# Mutating a minibinder against a DUF5615 domain-containing protein

The binder covers a patch of helix, strand and neighbouring loops on its target, a DUF5615 domain-containing protein from the PVC group. This surface mixes nonpolar and charged side chains with exposed backbone. The binder has 64 residues and two helices.

Target sequence: MSEIRLYVDEDASEGAVIVALRARGIDVVTTAETGHLGVADADQLAWATEQERVLYTFNVRDFARLHGEYLSKGLRHCGIVVLPDQHCSTREKIRRVARFIRSKTAEDMSGHMEYL

Starting binder sequence: QKRSRRERRWIRRVVRLNLRSMRRYLRSKIRAYRSGGGVTLEEVLEAIEQLLNFVIMAAKALAQ

Computed backbone of the complex, before any changes:
């Protein structure tokens, strides 16, 4: 069983969140760090899948649509996790993501979209 | 195109798990809307639309 490795999109990549997740030993890369600023959501999901990373985003609508398209075409991604309540505190975002990472494996997330 | 038995089983698992997560999300939105917790009717309708769209895509995937 493998630990989850994250790819975090531009809107979800709050500096304090990224630092806190890394301090907890979680393998995180961001859109900016991987040179994906301005890249279409579909291409980012494809890249994250190639890297065997779960994509973390605030964008429920766009990624739910992509997830449904993958499913209908028989394509597999390595997982999507969405945090749709952007009003929650930075500390709460860290808590939810860290708890999720500890409760799931990379294998659990294959082809799955999880709502936090 | 016809899907293998193994692929169809995997799709059913994905659909079941995703529907569970989406139902939990939708119930949270409805509860917040009813309690005046900063969720609008439009946000609830968006969540319903997302669930409906997923069900349609799941049905298409399982029909293959």
């Amino acid at each position: 069983m493998s630990e989850i490795r994250l790819y975090v999109d531009e809107d979800a990549s709050e500096g304090a969140v990224i630092v806190a997740l890394r301090a907890r030993g979680i393998d995180v890369v961001t859109t900016a760090e991987t040179g994906h600023l301005g890249v279409a959501d579909a291409d980012q999901l494809a890249w994250a899948t190639e890297q065997e990373r779960v994509l973390y985003t605030f964008n429920v609508r766009d990624f739910a649509r992509l997830h449904g398209e993958y499913l209908s075409k028989g394509l597999r991604h390595c997982g999507i996790v969405v945090l749709p309540d952007q009003h929650c505190s930075t500390r709460e975002k860290i808590r939810r993501v860290a708890r999720f990472i500890r409760s799931k494996t990379a294998e659990d997330m294959s082809g799955h979209m999880e709502y936090l | 195109q016809k899907r293998s038995r193994r692929e169809r089983r995997w799709i059913r698992r994905v659909v079941r798990l995703n529907l569970r997560s989406m139902r939990r999300y939708l119930r949270s939105k409805i509860r917040a809307y009813r309690s005046g917790g900063g969720v609008t009717l439009e946000e609830v309708l968006e969540a319903i639309e997302q669930l409906l769209n997923f069900v349609i895509m799941a049905a298409k995937a399982l029909a293959q």

All structures here are modelled, and every verdict on binding comes from calculation rather than experiment. Each mutant is built on the current lead, initially the starting design. Target residues are marked as such; all others belong to the binder.

## Arg13 to Phe and Gln50 to Phe

Problem: What does adding an aromatic ring to each helix do?

Solution: The mutant ties with the current lead in the prediction and is set aside. Arg13 only grazes target Ser110, and Phe13 finds no lasting partner. Gln50 rests against target Val60, while Phe50 also reaches target Arg61, with no net benefit for the pair.

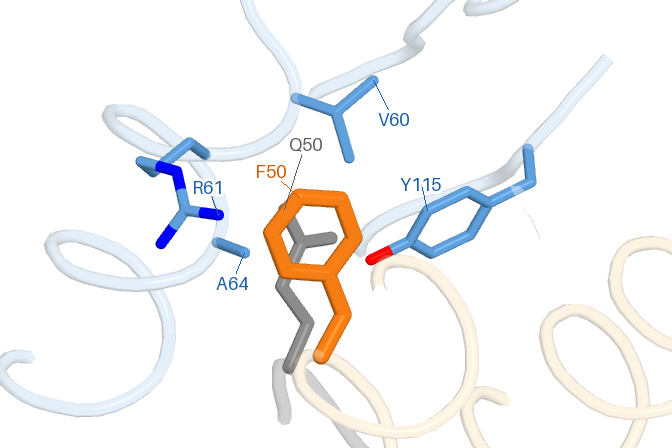
Gln50 to Phe, with the old side chain gray, the new one orange, and target Val60, Arg61, Ala64 and Tyr115 blue. Only one of the repeated predictions is pictured each time, with dashes for its possible hydrogen bonds; a bond that most other predictions lack is treated as absent in the text.

## Asn18 to Ile and Glu46 to Gln

Problem: What follows from making helix 1 less polar and helix 2 less acidic?

Solution: The mutant underperforms in silico and is dropped. Asn18 hydrogen bonds to target His67 and the backbone of target Met113, whereas Glu46 merely brushes target Arg61. An isoleucine side chain cannot form those bonds, a likely cause, although the mutant cannot be placed reliably.

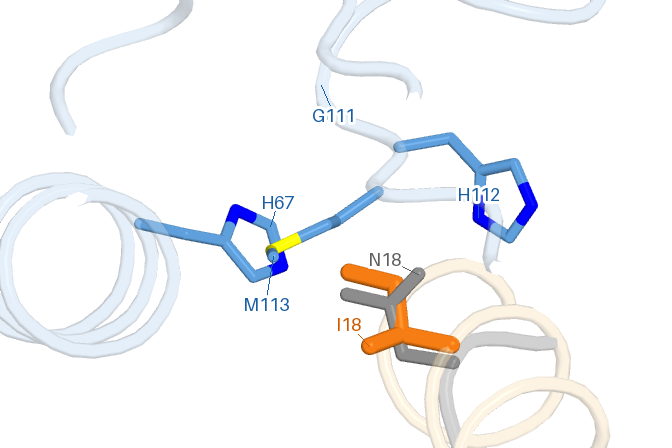
Asn18 to Ile, overlaid on the current lead's pose, beside target His67 and Met113.

## Arg3 to Pro and Gln50 to Met

Problem: How do proline in the opening loop and methionine in helix 2 fare?

Solution: The prediction is about level, so the current lead stays. Pro3 gives up a hydrogen bond to the backbone of target Ser72, while Met50 keeps target Val60 and adds target Tyr115. Val14 leaves target Leu71, and Glu49 loses its salt bridge to target Arg61. Gains and losses may cancel.

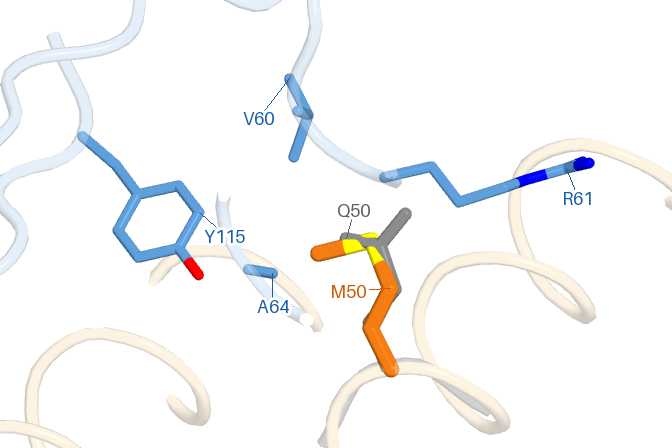
Gln50 to Met near target Val60 and Tyr115.

## Arg3 to Leu and Ile11 to Leu

Problem: What happens with leucine in both the opening loop and helix 1?

Solution: The pair is predicted to destabilize the complex and is discarded. In the current lead, Arg3 bonds to the backbone of target Ser72 and Ile11 lies against target Leu71. Losing the bond or reshaping the packing could matter, but the mutant's position is too uncertain to tell.

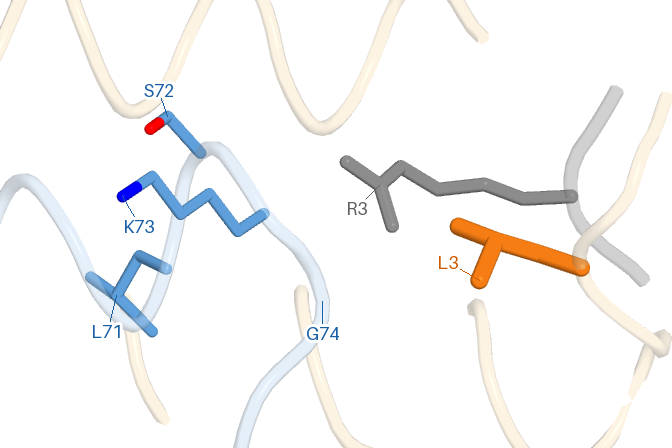
Arg3 to Leu near target Leu71 and Ser72.

## Trp10 to Gln and Gln50 to Trp

Problem: What if tryptophan and glutamine trade places between the helices?

Solution: The swap comes out behind in the prediction and is not kept. Trp10 covers target Arg76 and Gly111, and Gln50 meets target Val60. Glutamine may cover too little at position 10, or tryptophan may crowd position 50; no dependable model of the mutant settles this.

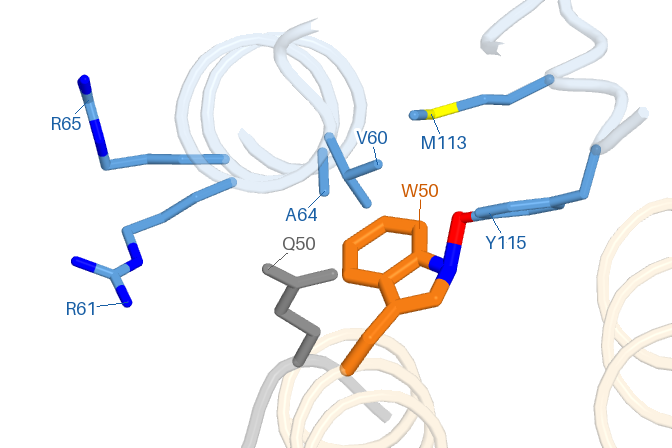
Gln50 to Trp near target Val60, Arg61 and Ala64.

## Gln50 to Tyr and Met57 to Ala

Problem: How does helix 2 respond when one side chain grows and another shrinks?

Solution: This mutant outperforms the starting design in silico and becomes the current lead. Tyr50 extends the packing from target Val60 to target Arg61, whose long side chain can support a ring. Ala57 retains target Gly68 but releases target Glu69. Val15 also takes over from Ile11 and Val14 against target Leu71. Neither mutation can be credited alone.

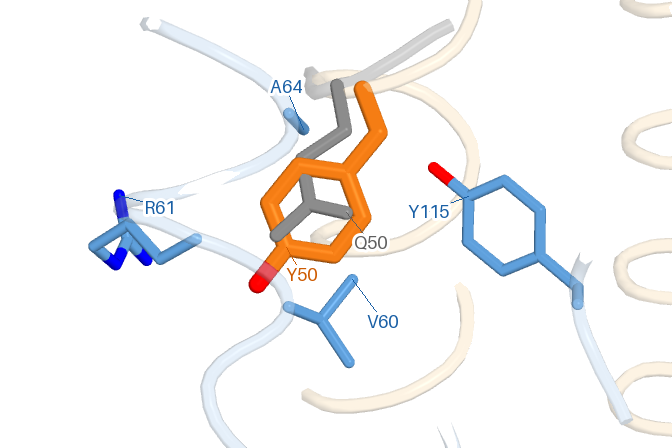
Gln50 to Tyr near target Val60 and Arg61.

## Met22 to His and Phe54 to Tyr

Problem: What comes of placing a polar ring in each helix?

Solution: The pair is predicted to stabilize the complex greatly, and both mutations join the current lead. His22 lies against target Tyr115 as methionine does, and also hydrogen bonds to it. Tyr54 preserves the packing against target His67 and Leu71. Asn18 and Ser21 gain bonds to the backbone of target Gly111 and Met113, respectively. This richer polar network plausibly explains the joint gain.

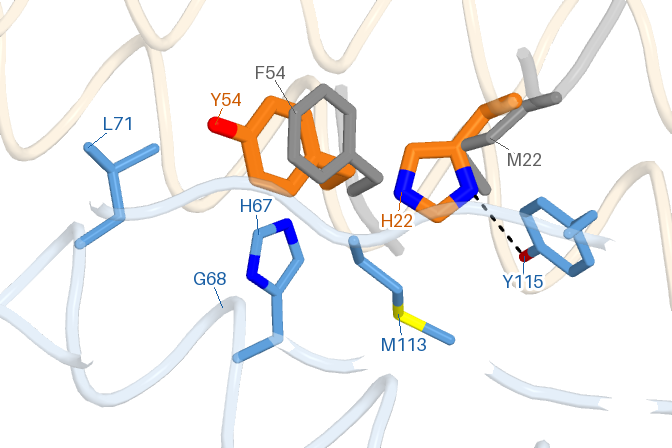
Met22 to His and Phe54 to Tyr near target His67, Leu71 and Tyr115.

## Tyr50 to His and Tyr54 to Phe

Problem: How do other rings serve in place of these helix 2 tyrosines?

Solution: The mutant comes out far behind in the prediction and is dropped. Tyr50 spans target Val60, Arg61 and Ala64, which the smaller histidine may cover poorly. Phe54 removes a hydroxyl from the ring beside target His67 and Leu71. With no trustworthy placement, either mutation could be responsible.

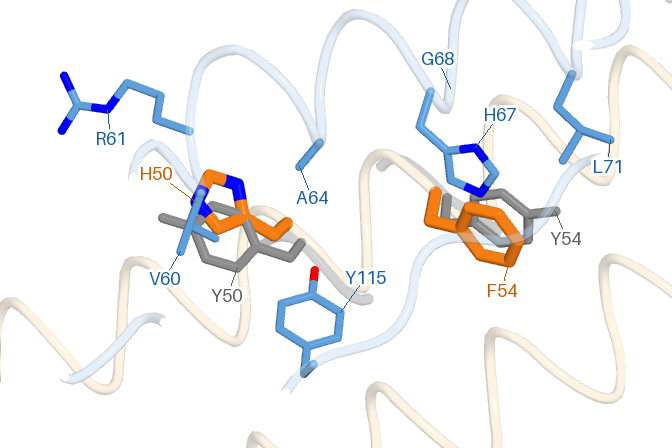
Tyr50 to His and Tyr54 to Phe near target Val60, Arg61, His67 and Leu71.

## Tyr50 to Asp and Ala61 to Tyr

Problem: What if helix 2 gains an acid midway and a ring near its end?

Solution: The result is a draw in silico, leaving the current lead in place. Asp50 loses target Val60 but keeps target Ala64 and Arg61, forming a salt bridge with the latter. Tyr61 reaches beyond alanine's partner, target Leu71, to target Ser72 and Gly74. These additions may offset the lost ring.

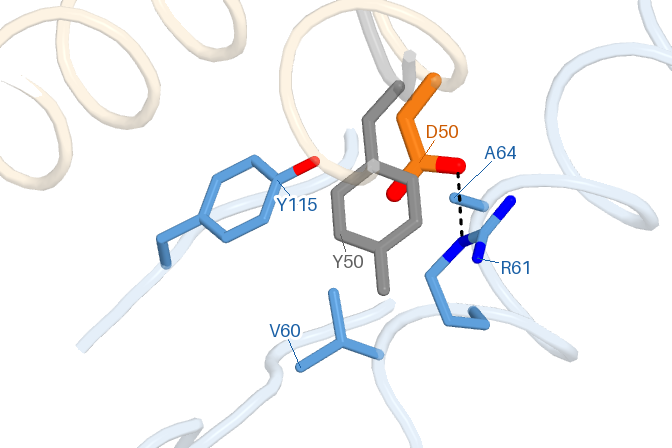
Tyr50 to Asp near target Val60, Arg61 and Ala64.

## Val15 to Arg and Ala57 to Gly

Problem: What do a charge in helix 1 and a glycine in helix 2 bring?

Solution: They are predicted to destabilize the complex severely and are discarded. Val15 touches target Leu71, a nonpolar partner ill suited to a charge. Ala57 sits against target Gly68, and glycine removes its methyl group and tends to loosen helices. Both explanations are tentative, since the mutant's binding geometry is unresolved.

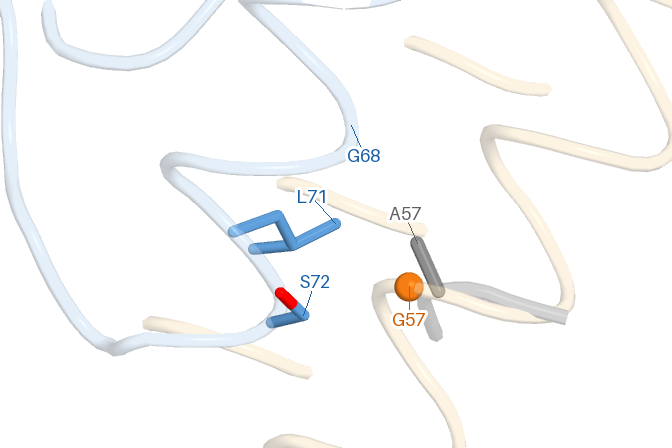
Ala57 to Gly near target Gly68, Leu71 and Ser72.

## Val15 to Ile and Asn18 to Gln

Problem: What happens when two helix 1 side chains each gain a carbon?

Solution: The mutant underperforms by a wide margin in silico and is not kept. Ile15 still meets target Leu71. Gln18 keeps the hydrogen bonds to target His67, His112 and Met113, but loses the one to the backbone of target Gly111. The longer amide may fit less well, though the contacts change little for so large a drop.

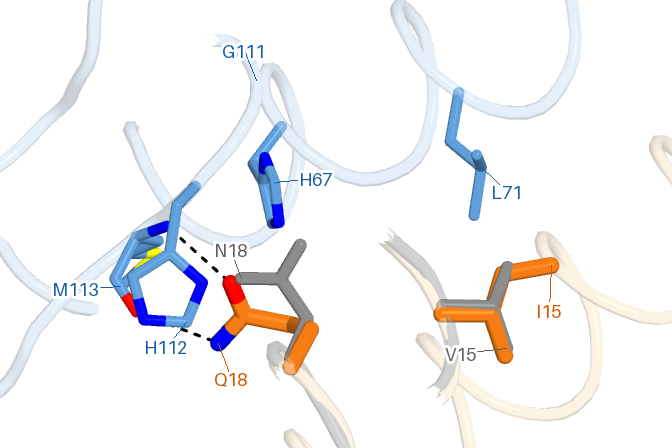
Val15 to Ile and Asn18 to Gln near target His67, Leu71 and Gly111.

## Gln1 to Met and Val15 to Ile

Problem: How does the same isoleucine fare alongside methionine at the chain's start?

Solution: This pair comes out ahead in the prediction and makes the new current lead. Position 1 has no lasting contact either way. Ile15, like valine, lies against target Leu71 and may fill the space more fully, although its effect is not isolated. The result points to Gln18 as the previous mutant's likely liability.

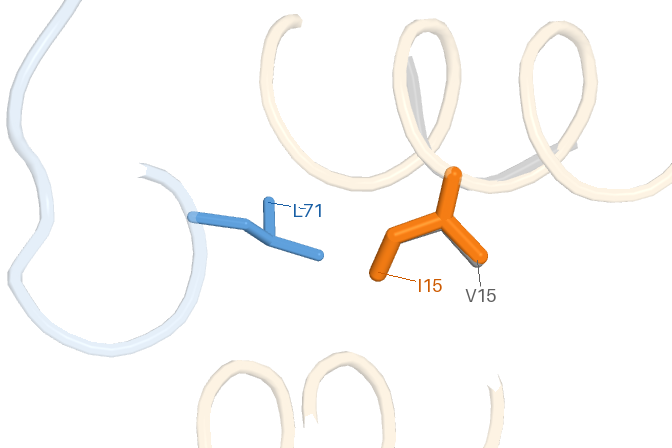
Val15 to Ile beside target Leu71.

## Arg6 to Ala and Leu52 to Val

Problem: What is the effect of shortening a side chain in each helix?

Solution: Predicted binding is essentially unchanged, and the current lead stands. Neither position engages the target steadily before or after, which probably explains the tolerance.

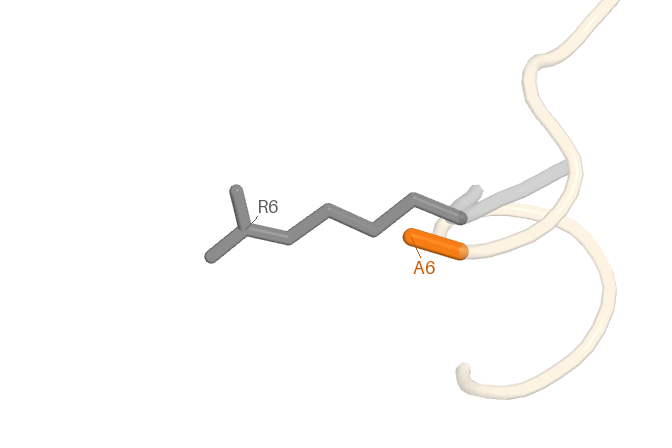
Arg6 to Ala, with no target residue close enough to draw.

## Trp10 to Arg and Tyr50 to His

Problem: What if a large aromatic residue in each helix becomes more polar?

Solution: The mutant falls far behind in the prediction and is dropped. Trp10 covers target Arg76 and Gly111 and hydrogen bonds to target Ser110, whereas Arg10 only skims that serine. His50 keeps target Arg61 and Ala64 but loses target Val60. Reduced coverage at either site could be the cause.

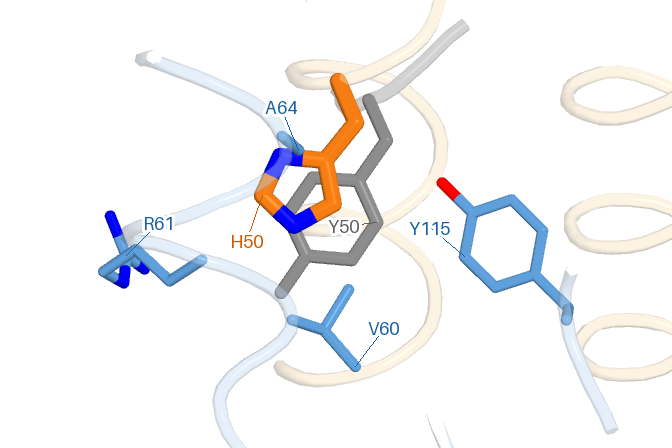
Tyr50 to His near target Val60, Arg61 and Ala64.

## Val14 to Gln and Leu17 to Ala

Problem: How does a less hydrophobic helix 1 perform?

Solution: It underperforms in silico, so neither mutation is retained. Position 14 still meets target Gly111, and position 17 still grazes target His112. The cost may be indirect: despite some new contacts elsewhere, His22 loses a hydrogen bond to target His67 and Tyr54 leaves target Gly68.

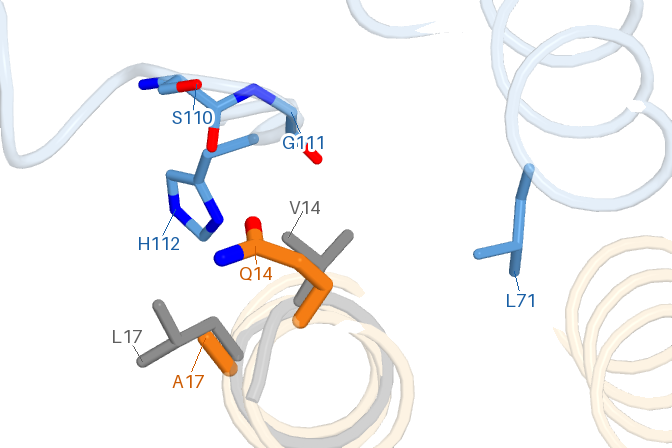
Val14 to Gln and Leu17 to Ala near target Gly111 and His112.

## Ser35 to Arg and Glu43 to Asp

Problem: What do arginine late in helix 1 and a shorter acid early in helix 2 do?

Solution: The mutant runs level with the current lead in silico and is set aside. Old and new side chains alike lack steady target contacts, consistent with the neutral result.

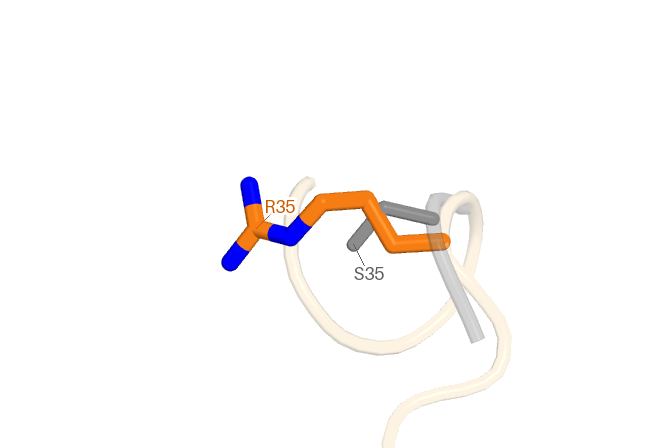
Ser35 to Arg, with no target residue near enough to show.

## Ser4 to Thr and Ile11 to Leu

Problem: How do conservative mutations in the opening loop and helix 1 fare?

Solution: They are predicted to destabilize the complex and are discarded. Position 4 has no steady partner, and either residue at position 11 only brushes target Leu71, so direct contacts explain little. Val14 leaves target Gly111 and His22 loses its bond to target His67, suggesting a subtle shift of helix 1.

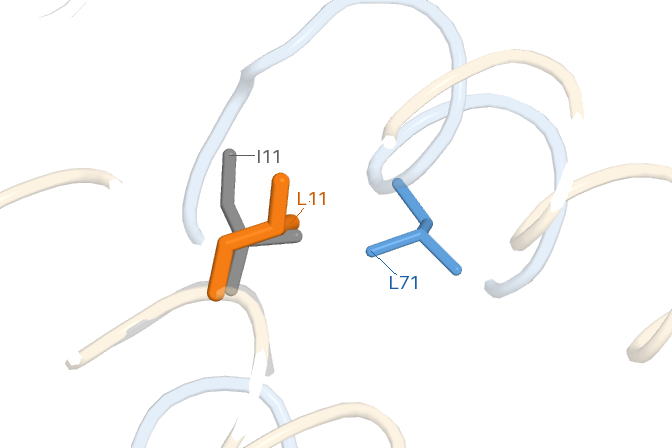
Ile11 to Leu beside target Leu71.

## Val14 to Gln and Glu49 to Gln

Problem: What results from introducing glutamine into both helices?

Solution: The mutant underperforms heavily in silico and is not kept. Gln14 stays against target Gly111, but neutral Gln49 loses the salt bridge to target Arg61. The drop exceeds that of the earlier Gln14 mutant, which suggests the charge pair matters, although no mutant tests Gln49 alone.

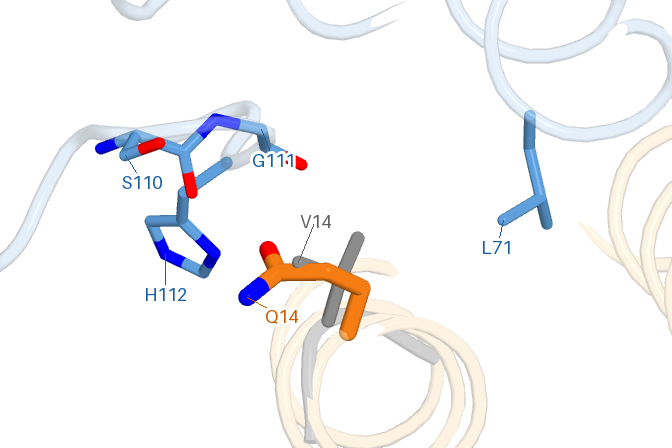
Val14 to Gln near target Leu71 and Gly111.

## Glu43 to Asp and Leu45 to Arg

Problem: What if helix 2 carries a shorter acid and an extra positive charge?

Solution: The prediction shows no clear change, and the current lead remains. Glu43, Asp43 and Leu45 make no lasting target contact. Arg45 approaches the like charge of target Arg61, perhaps tolerated because both side chains are flexible.

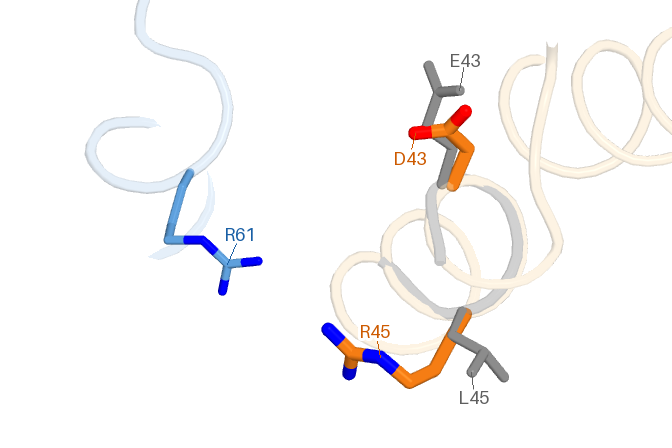
Glu43 to Asp and Leu45 to Arg, shown with target Arg61.

## The overall best design

The best design carries Gln1 to Met, Val15 to Ile, Met22 to His, Gln50 to Tyr, Phe54 to Tyr and Met57 to Ala. It comes out far ahead of the start in the prediction, with a confidently modelled interface.

Final binder sequence: MKRSRRERRWIRRVIRLNLRSHRRYLRSKIRAYRSGGGVTLEEVLEAIEYLLNYVIAAAKALAQ

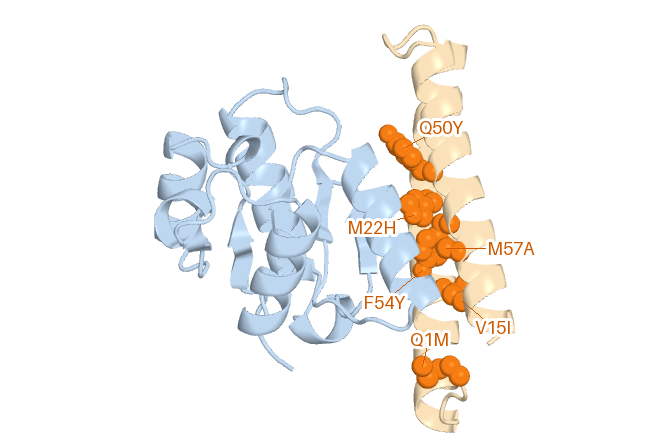
The final complex, with the target pale blue, the binder pale orange and the mutated side chains as orange spheres.

## What this target wants from a binder

Because the mutations come in pairs, preferences at single positions are inferences. Along helix 1, the predictions favor a polar centre flanked by nonpolar packing. Asn18 and Ser21 bond to the exposed backbone around target Met113, and His22 bonds to target His67 and Tyr115. On one side, the broad Trp10 covers target Arg76 and Gly111, while the branched Val14 and Ile15 meet target Gly111 and Leu71, respectively. On the other, Tyr25 rests against target Pro84 and Tyr115.

Along helix 2, they favor the acids Glu46 and Glu49 beside target Arg61, Tyr50 across target Val60, Arg61 and Ala64, Tyr54 over target His67 and Leu71, and the small Ala57 against target Gly68. Asp50 combined with Tyr61 is a comparable alternative.

The predictions argue against replacing Trp10 or Asn18, even with glutamine, and against neutralizing Glu49. Mutants carrying Leu11, Gln14, Arg15, His50 or Gly57 also fall behind, whereas positions 6, 35, 43, 45 and 52 accept the mutations tried with little computed effect.